Researcher: The starting design is an antibody Fv against a DUF4160 domain-containing protein from Alphaproteobacteria.

Target: MATVFHSQRRYRVVVYSNDHPPSHVHVLGKGCEARYRLNCPDGPVSLWDYEGDWAFRHIVELGEEIAARLEACCAAWSRIHG

Starting design: VH: EVQLVQSGPELKKPGASVKVSCKASGYPSPLYLINWVRQAPGQGLEWMGWIFSPGNKRTYADDFKGRFVFSLDTSVSTAYLQISSLKAEDTAVYYCERASSRGNWGQGTLVTVSS VL: DIQVTQSPSSLSASVGDRVTITCITSTDIIDYLNWYQQKPGKVPKLLISGAQPDGPGVPSRFSGSGSGTDFTLTISSLQPEDVATYYCLQEAGTYFTFGQGTKVEIK

Backbone model:
Amino acid sequence: MATVFHSQRRYRVVVYSNDHPPSHVHVLGKGCEARYRLNCPDGPVSLWDYEGDWAFRHIVELGEEIAARLEACCAAWSRIHG
Amino acid sequence: EVQLVQSGPELKKPGASVKVSCKASGYPSPLYLINWVRQAPGQGLEWMGWIFSPGNKRTYADDFKGRFVFSLDTSVSTAYLQISSLKAEDTAVYYCERASSRGNWGQGTLVTVSS
Amino acid sequence: DIQVTQSPSSLSASVGDRVTITCITSTDIIDYLNWYQQKPGKVPKLLISGAQPDGPGVPSRFSGSGSGTDFTLTISSLQPEDVATYYCLQEAGTYFTFGQGTKVEIK
Repeated sequence: MATVFHSQRRYRVVVYSNDHPPSHVHVLGKGCEARYRLNCPDGPVSLWDYEGDWAFRHIVELGEEIAARLEACCAAWSRIHG
Repeated sequence: EVQLVQSGPELKKPGASVKVSCKASGYPSPLYLINWVRQAPGQGLEWMGWIFSPGNKRTYADDFKGRFVFSLDTSVSTAYLQISSLKAEDTAVYYCERASSRGNWGQGTLVTVSS
Repeated sequence: DIQVTQSPSSLSASVGDRVTITCITSTDIIDYLNWYQQKPGKVPKLLISGAQPDGPGVPSRFSGSGSGTDFTLTISSLQPEDVATYYCLQEAGTYFTFGQGTKVEIK
């Protein structure tokens, strides 16, 4: 597991070493988890699935933060799974 | 630079229908959480429900089940609120809010229902 | 449904005063509470989501605190431009609930 960044709401955005394509990241925090497809290299970032009692505002914000750091997320995926 | 622009004010008679639009611009995204919020004249904010994409999931507060319908057309980044069988007590400003880090609100749409 | 009790309904304070607004929820909502500001004649604005200030456009004098059932919005030094009605919103349950609002005025 590699942390790509911490969100403004203090969720962790990570890539797992045992994940499989398509390229994606996991977001962990507040007892919740979500997966976002990256669609590397150009996006768009999309929500794959989620678990837990999410504040859905945070799901949208996280999609925005991941998209803003898409290059870093895609680089992290490639370093691990490439 | 996300903006939400709502359709203009509406003057309606009881029993009619109205459709309020809420267009998001400056942000092409497949992720939408749109809250609808009502504010009757001189009153506080009242949460009506939300529509979430992907999957077009919808939740309505109890007072808004039935006559109120949320929809979303992602091809034009526009959310809609339709109110049928309008009543005088539906007179209010209706806001859309796109949940985001900045909390983007539309400018509000005044719907007036009078005989 | 999760009930939200916001207090006070209104307050009047001097420029520079510390102002505290409280929302109490009927059940534990962790930190899923937002604060909104609505200036007279304007649209509402998100100030705080969870226990943190929002990004640009939210002055540092605004802070949120609390978790569980008791939540507080604090304005550390009230300014003339802070005249508004403030609302909390719980986003934890199936249905969201606004507090009834707190009207803040300068005396």

How does it sit?

Modeller: Heavy Leu33, Trp50 and Phe52 cover a target helix at Phe56 and Ile59, and heavy Leu31 rests on target Leu47. Heavy Glu97 and light Glu91 form salt bridges with target Arg57, and heavy Arg98 with target Glu64. All structures and binding effects here are computed, not measured. Numbering is sequential along each chain; binder residues are marked heavy or light, and the rest are the target's.

Researcher: Taking that as the template, what does heavy Trp50Val/Ser100Lys do?

Modeller: Predicted affinity falls. Valine removes the ring lying against Phe56, and lysine lengthens a side chain that only grazes Arg57, Glu61 and Glu64. This candidate has no reliable pose, so the cause is uncertain.

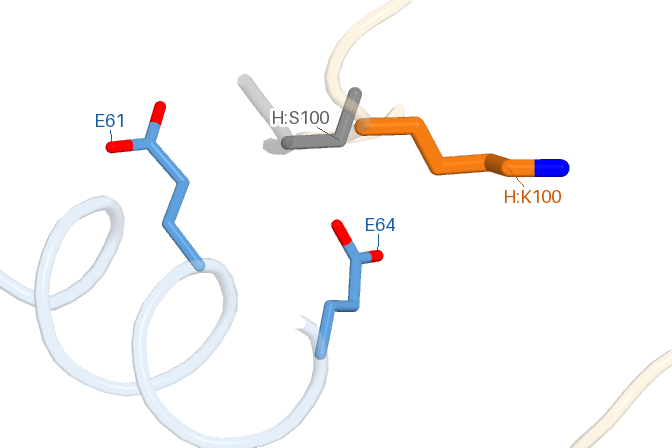
Heavy Ser100Lys near Glu61 and Glu64, with the old side chain gray, the new one orange and target residues blue. Throughout, dashed lines are the polar contacts of just the one model drawn; the description keeps to bonds found in a majority of the models.

Researcher: And heavy Glu97Gly/light Ser49Arg?

Modeller: The pair is computed to be unfavorable. Glycine cannot keep the salt bridge to Arg57, and arginine puts positive charge where serine skims Arg9. Either could hurt, but the new placement is too uncertain to tell.

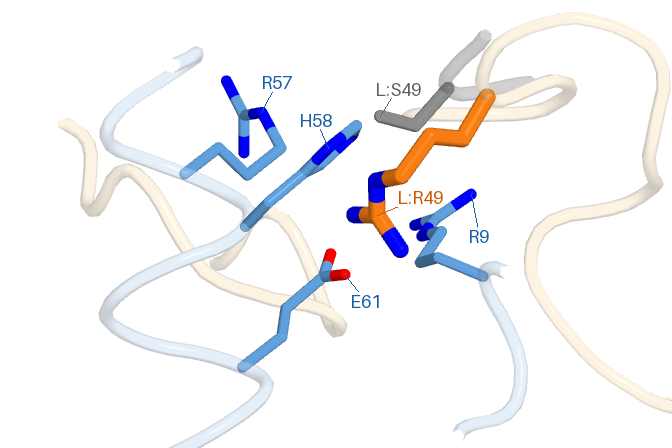
Light Ser49Arg laid onto the template's pose, with Arg9, Arg57, His58 and Glu61.

Researcher: What about heavy Leu31Ile/Gly55Leu?

Modeller: Predicted affinity rises, and this becomes the template. Isoleucine keeps the Leu47 contact and adds target Tyr36, Ser46 and Val60. Heavy Leu55 reaches Tyr50, where glycine has no lasting contact. More nonpolar coverage of the target's strands may explain the gain.

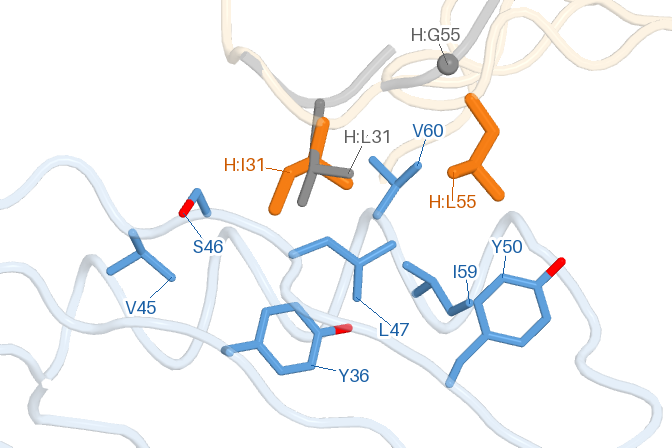
Heavy Leu31Ile/Gly55Leu among target Tyr36, Ser46, Leu47, Tyr50 and Val60.

Researcher: How does heavy Ile31Val/Ala99Leu fare?

Modeller: It is predicted to be advantageous, and both mutations carry forward. Valine retains only Ser46 of isoleucine's partners, while leucine extends alanine's Arg57 contact to Phe56. Heavy Ser29 meets Glu64, though heavy Leu55 leaves Tyr50. Covering the Phe56 ring may outweigh the losses.

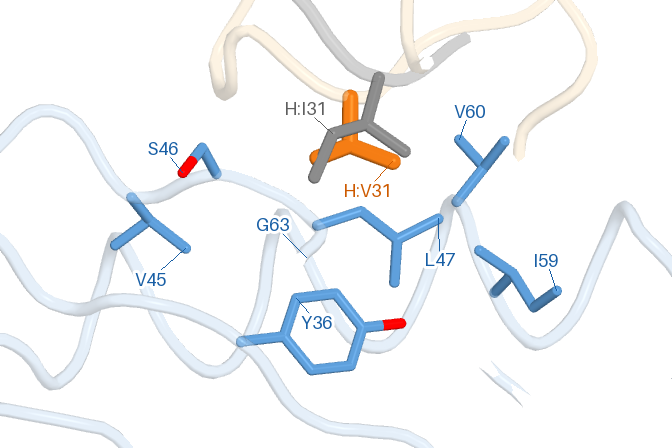
Heavy Ile31Val with Ser46, Leu47, Ile59 and Val60.

Researcher: What happens with heavy Arg98Ile/light Glu91Gln?

Modeller: Predicted affinity falls sharply. Isoleucine gives up the Glu64 salt bridge, and neutral glutamine merely brushes Arg57 instead of pairing with it. Arg57 also loses its hydrogen bonds to heavy Ser100 and light Tyr36. New bonds from heavy Ser101 to Glu64 apparently cannot compensate.

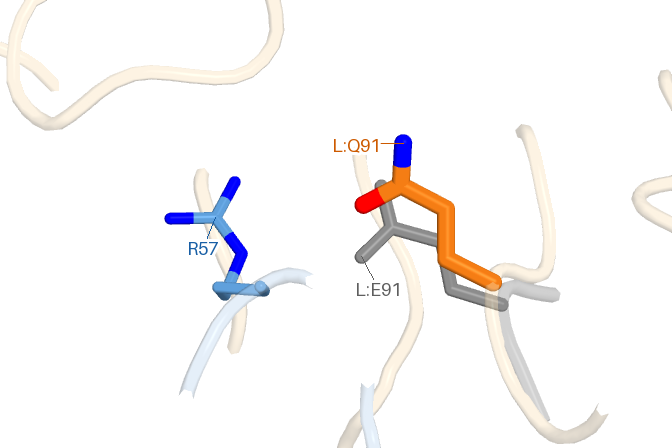
Light Glu91Gln beside Arg57.

Researcher: And heavy Phe52Tyr/Ser100Arg?

Modeller: That is predicted to be severely damaging. Tyrosine adds a hydroxyl to a ring nestled against nonpolar Leu47 and Phe56, and arginine adds bulk where serine makes a backbone hydrogen bond with Arg57. Crowding is plausible, but no dependable pose shows it.

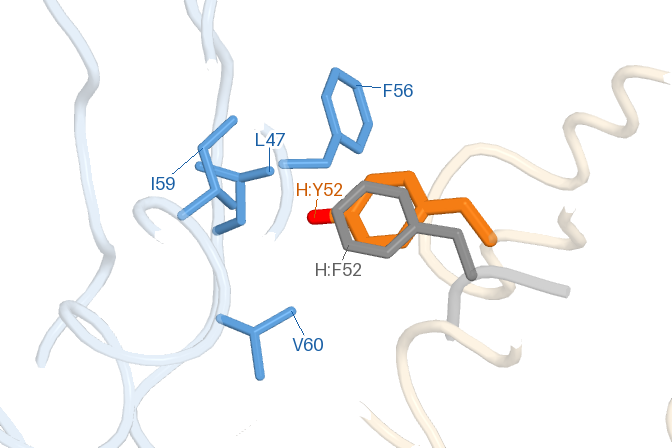
Heavy Phe52Tyr with Leu47, Phe56, Ile59 and Val60.

Researcher: What of heavy Leu33Arg/Leu99Tyr?

Modeller: This candidate is computed to be strongly unfavorable. Both template leucines touch Phe56, and heavy Leu99 also lies along Arg57. A charge or a larger ring may not fit there, although the complex cannot be placed with confidence.

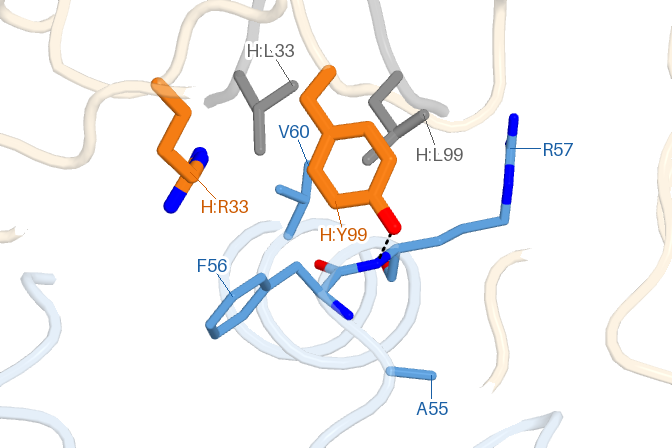
Heavy Leu33Arg/Leu99Tyr around Ala55, Phe56, Arg57 and Val60.

Researcher: How about heavy Gly103Asp/light Ala92Tyr?

Modeller: The pair is computed to be favorable and joins the template. Where alanine has no stable contact, light Tyr92 leans on Asp53 and hydrogen-bonds to it; tyrosine's hydroxyl is a good partner for an acid. Heavy position 103 makes no lasting contact either way, though its new charge could contribute.

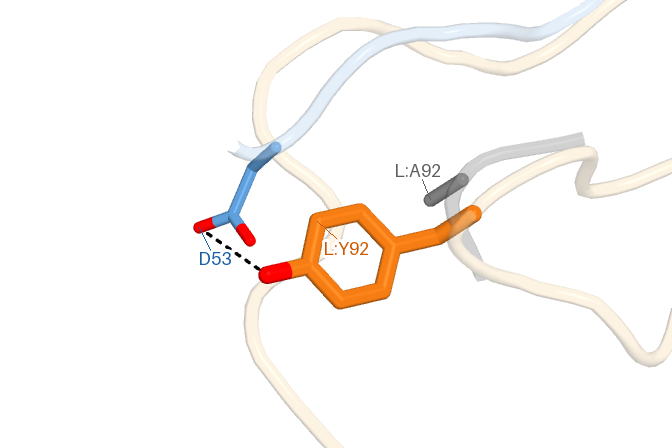
Light Ala92Tyr beside Asp53.

Researcher: What does heavy Pro54Gln/light Pro53Arg do?

Modeller: Predicted affinity rises, so both are kept. Glutamine preserves proline's Leu47 contact, adds Ser46 and hydrogen-bonds to the Leu47 backbone, as suits an amide beside a strand. Light Arg53, replacing an unengaged proline, bonds to the Gln8 backbone and lies against Arg9 despite their like charges. Heavy Lys57 gains Tyr50, while the heavy Glu97 salt bridge to Arg57 disappears.

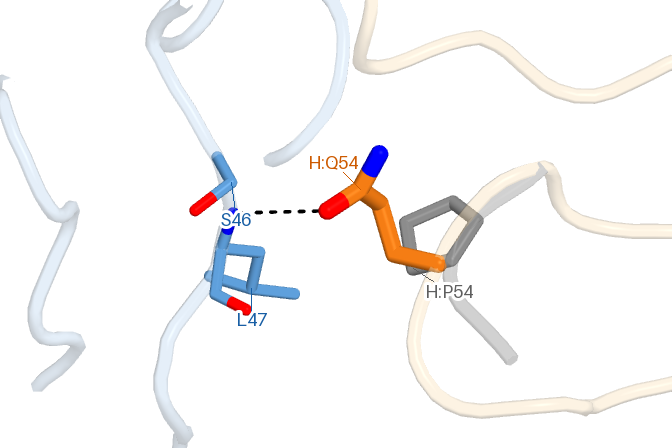
Heavy Pro54Gln with Ser46 and Leu47.

Researcher: And heavy Tyr32Phe/Leu33Pro?

Modeller: Here predicted affinity falls steeply. Phenylalanine loses tyrosine's faint touch on Val60, and proline meets Val60 instead of leucine's partner, Phe56. Heavy Pro28 and Ser29 let go of Glu64, and heavy Val31 of Ser46, suggesting that proline's constrained backbone reshapes the loop.

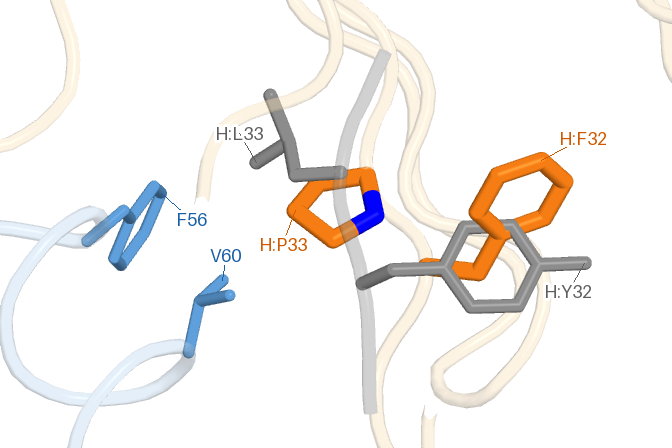
Heavy Tyr32Phe/Leu33Pro with Phe56 and Val60.

Researcher: What about heavy Ser100Glu/light Tyr92Glu?

Modeller: It is predicted to be highly damaging. Heavy Glu100 keeps the backbone bond with Arg57 but brings negative charge close to Glu64. Light Glu92 loses tyrosine's hold on Asp53, another acid. Repulsion could be at work in both places.

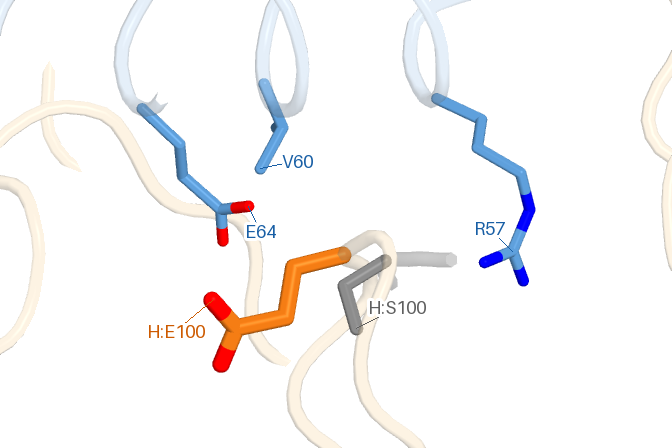
Heavy Ser100Glu with Arg57, Val60 and Glu64.

Researcher: How does heavy Lys57Leu/light Arg53Thr compare?

Modeller: Predicted affinity is about level, and the template stays. Leucine hardly reaches lysine's partner Tyr50, and threonine drops the Gln8 and Arg9 contacts. These may be worth little, or relief of repulsion with Arg9 may offset their loss.

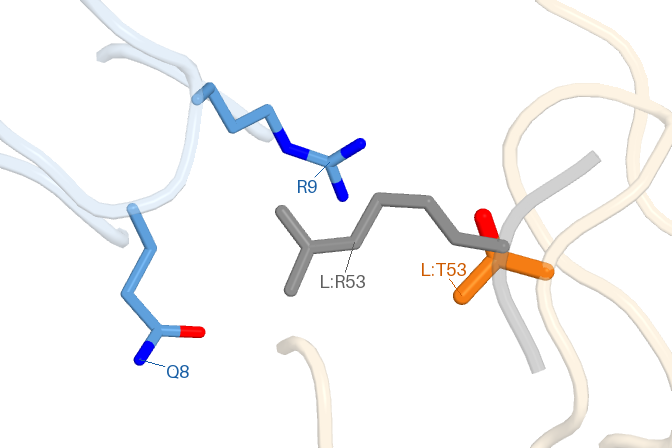
Light Arg53Thr near Gln8 and Arg9.

Researcher: And heavy Ser100Gly/Arg102Ile?

Modeller: This is predicted to be tolerated, without gain, and is not kept. Glycine preserves the backbone bond with Arg57, suggesting that serine's hydroxyl is dispensable. Heavy position 102 has no stable contact before or after. Heavy Asp103 gains a salt bridge to Arg57 while heavy Leu99 slips off Phe56, perhaps an even trade.

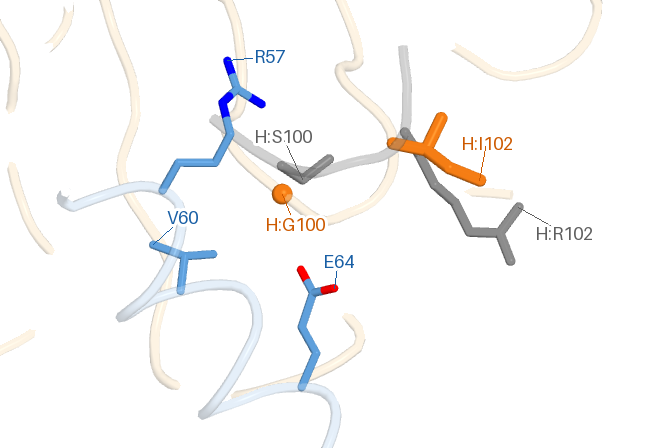
Heavy Ser100Gly/Arg102Ile with Arg57, Val60 and Glu64.

Researcher: What happens with light Tyr32Phe/Ser49Gly?

Modeller: The candidate is computed to be unfavorable. Each mutation removes a hydroxyl. Phenylalanine keeps Ala55 but loses Trp54 and the hydrogen bond to the Asp53 backbone, while glycine loses the bond to Arg9. Those polar contacts probably help seat the light chain.

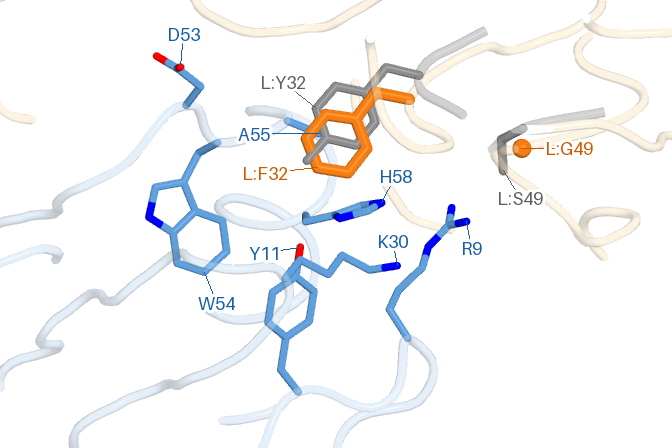
Light Tyr32Phe/Ser49Gly with Arg9, Asp53, Trp54 and Ala55.

Researcher: What of heavy Tyr32Leu/Ser101Asp?

Modeller: Predicted affinity falls a long way. Leucine loses the slight Val60 contact. Aspartate rests on Glu61 as serine does and adds a backbone hydrogen bond, but sets acid against acid. Heavy Phe52 also leaves Phe56. Repulsion is plausible, though heavy Tyr32 may matter in ways its contacts do not show.

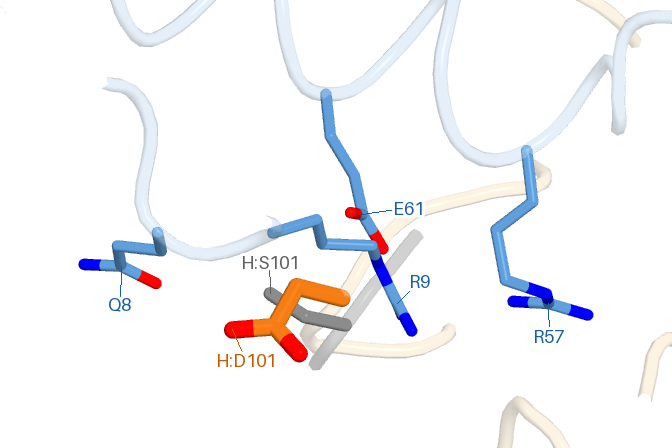
Heavy Ser101Asp with Gln8, Arg9, Arg57 and Glu61.

Researcher: And heavy Trp50Phe/Glu97Leu?

Modeller: Predicted affinity is essentially unchanged, so the template stands. Phenylalanine still covers Phe56, suggesting that a smaller aromatic ring suffices. Leucine makes no lasting contact, but the glutamate it replaces only grazes Arg57 in this template, and heavy Asp103 now pairs with that arginine.

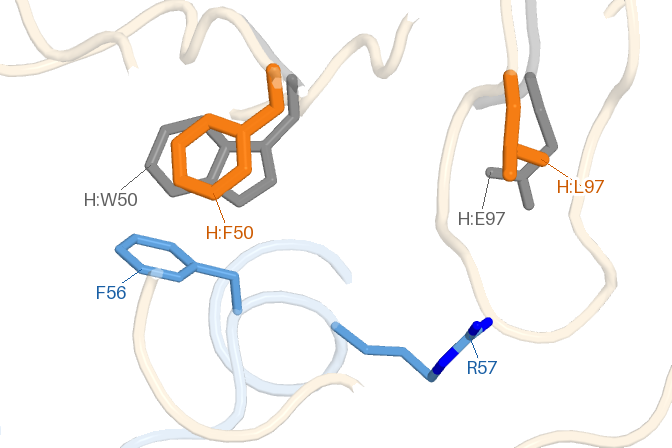
Heavy Trp50Phe/Glu97Leu beside Phe56 and Arg57.

Researcher: Which design comes out best overall?

Modeller: The one carrying heavy Leu31Val/Pro54Gln/Gly55Leu/Ala99Leu/Gly103Asp and light Pro53Arg/Ala92Tyr. Its predicted affinity is far above the starting design's, and its interface is modelled with confidence.

Final design: VH: EVQLVQSGPELKKPGASVKVSCKASGYPSPVYLINWVRQAPGQGLEWMGWIFSQLNKRTYADDFKGRFVFSLDTSVSTAYLQISSLKAEDTAVYYCERLSSRDNWGQGTLVTVSS VL: DIQVTQSPSSLSASVGDRVTITCITSTDIIDYLNWYQQKPGKVPKLLISGAQRDGPGVPSRFSGSGSGTDFTLTISSLQPEDVATYYCLQEYGTYFTFGQGTKVEIK

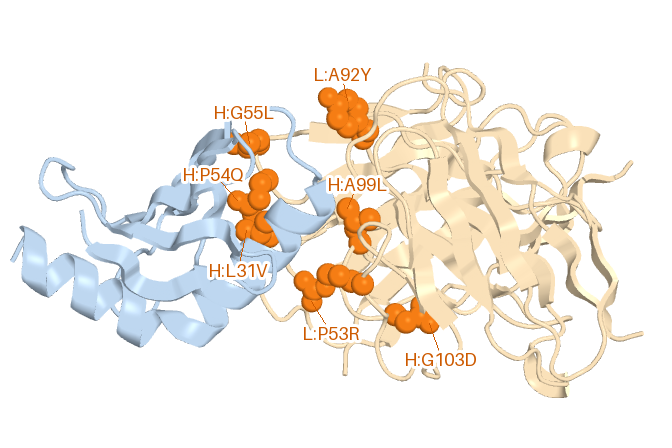
The whole final complex, with the target pale blue, the binder pale orange and side chains that differ from the start as orange spheres.

Researcher: So what does this target want from a binder?

Modeller: The mutations come in pairs, so individual roles are inferences. The predictions favor nonpolar cover for Phe56 and Leu47: leucines at heavy 33, 55 and 99, phenylalanine at heavy 52 and an aromatic ring at heavy 50, with a branched residue nearby at heavy 31. They also favor opposite charges along the helix, with heavy Arg98 facing Glu64 and light Glu91 facing Arg57.

Around that core, they favor hydrogen-bonding side chains: heavy Gln54 for the Leu47 backbone, light Tyr32 and Tyr92 for Asp53, and light Ser49 for Arg9. Heavy 100 fares best small, while heavy 57 and 102 and light 53 look more permissive.

The predictions disfavor acids beside Asp53, Glu61 or Glu64, long side chains at heavy 100, arginine or proline at heavy 33, and removing the heavy Arg98 and light Glu91 charges together. They also favor keeping heavy Tyr32, since both candidates that replace it fare far worse.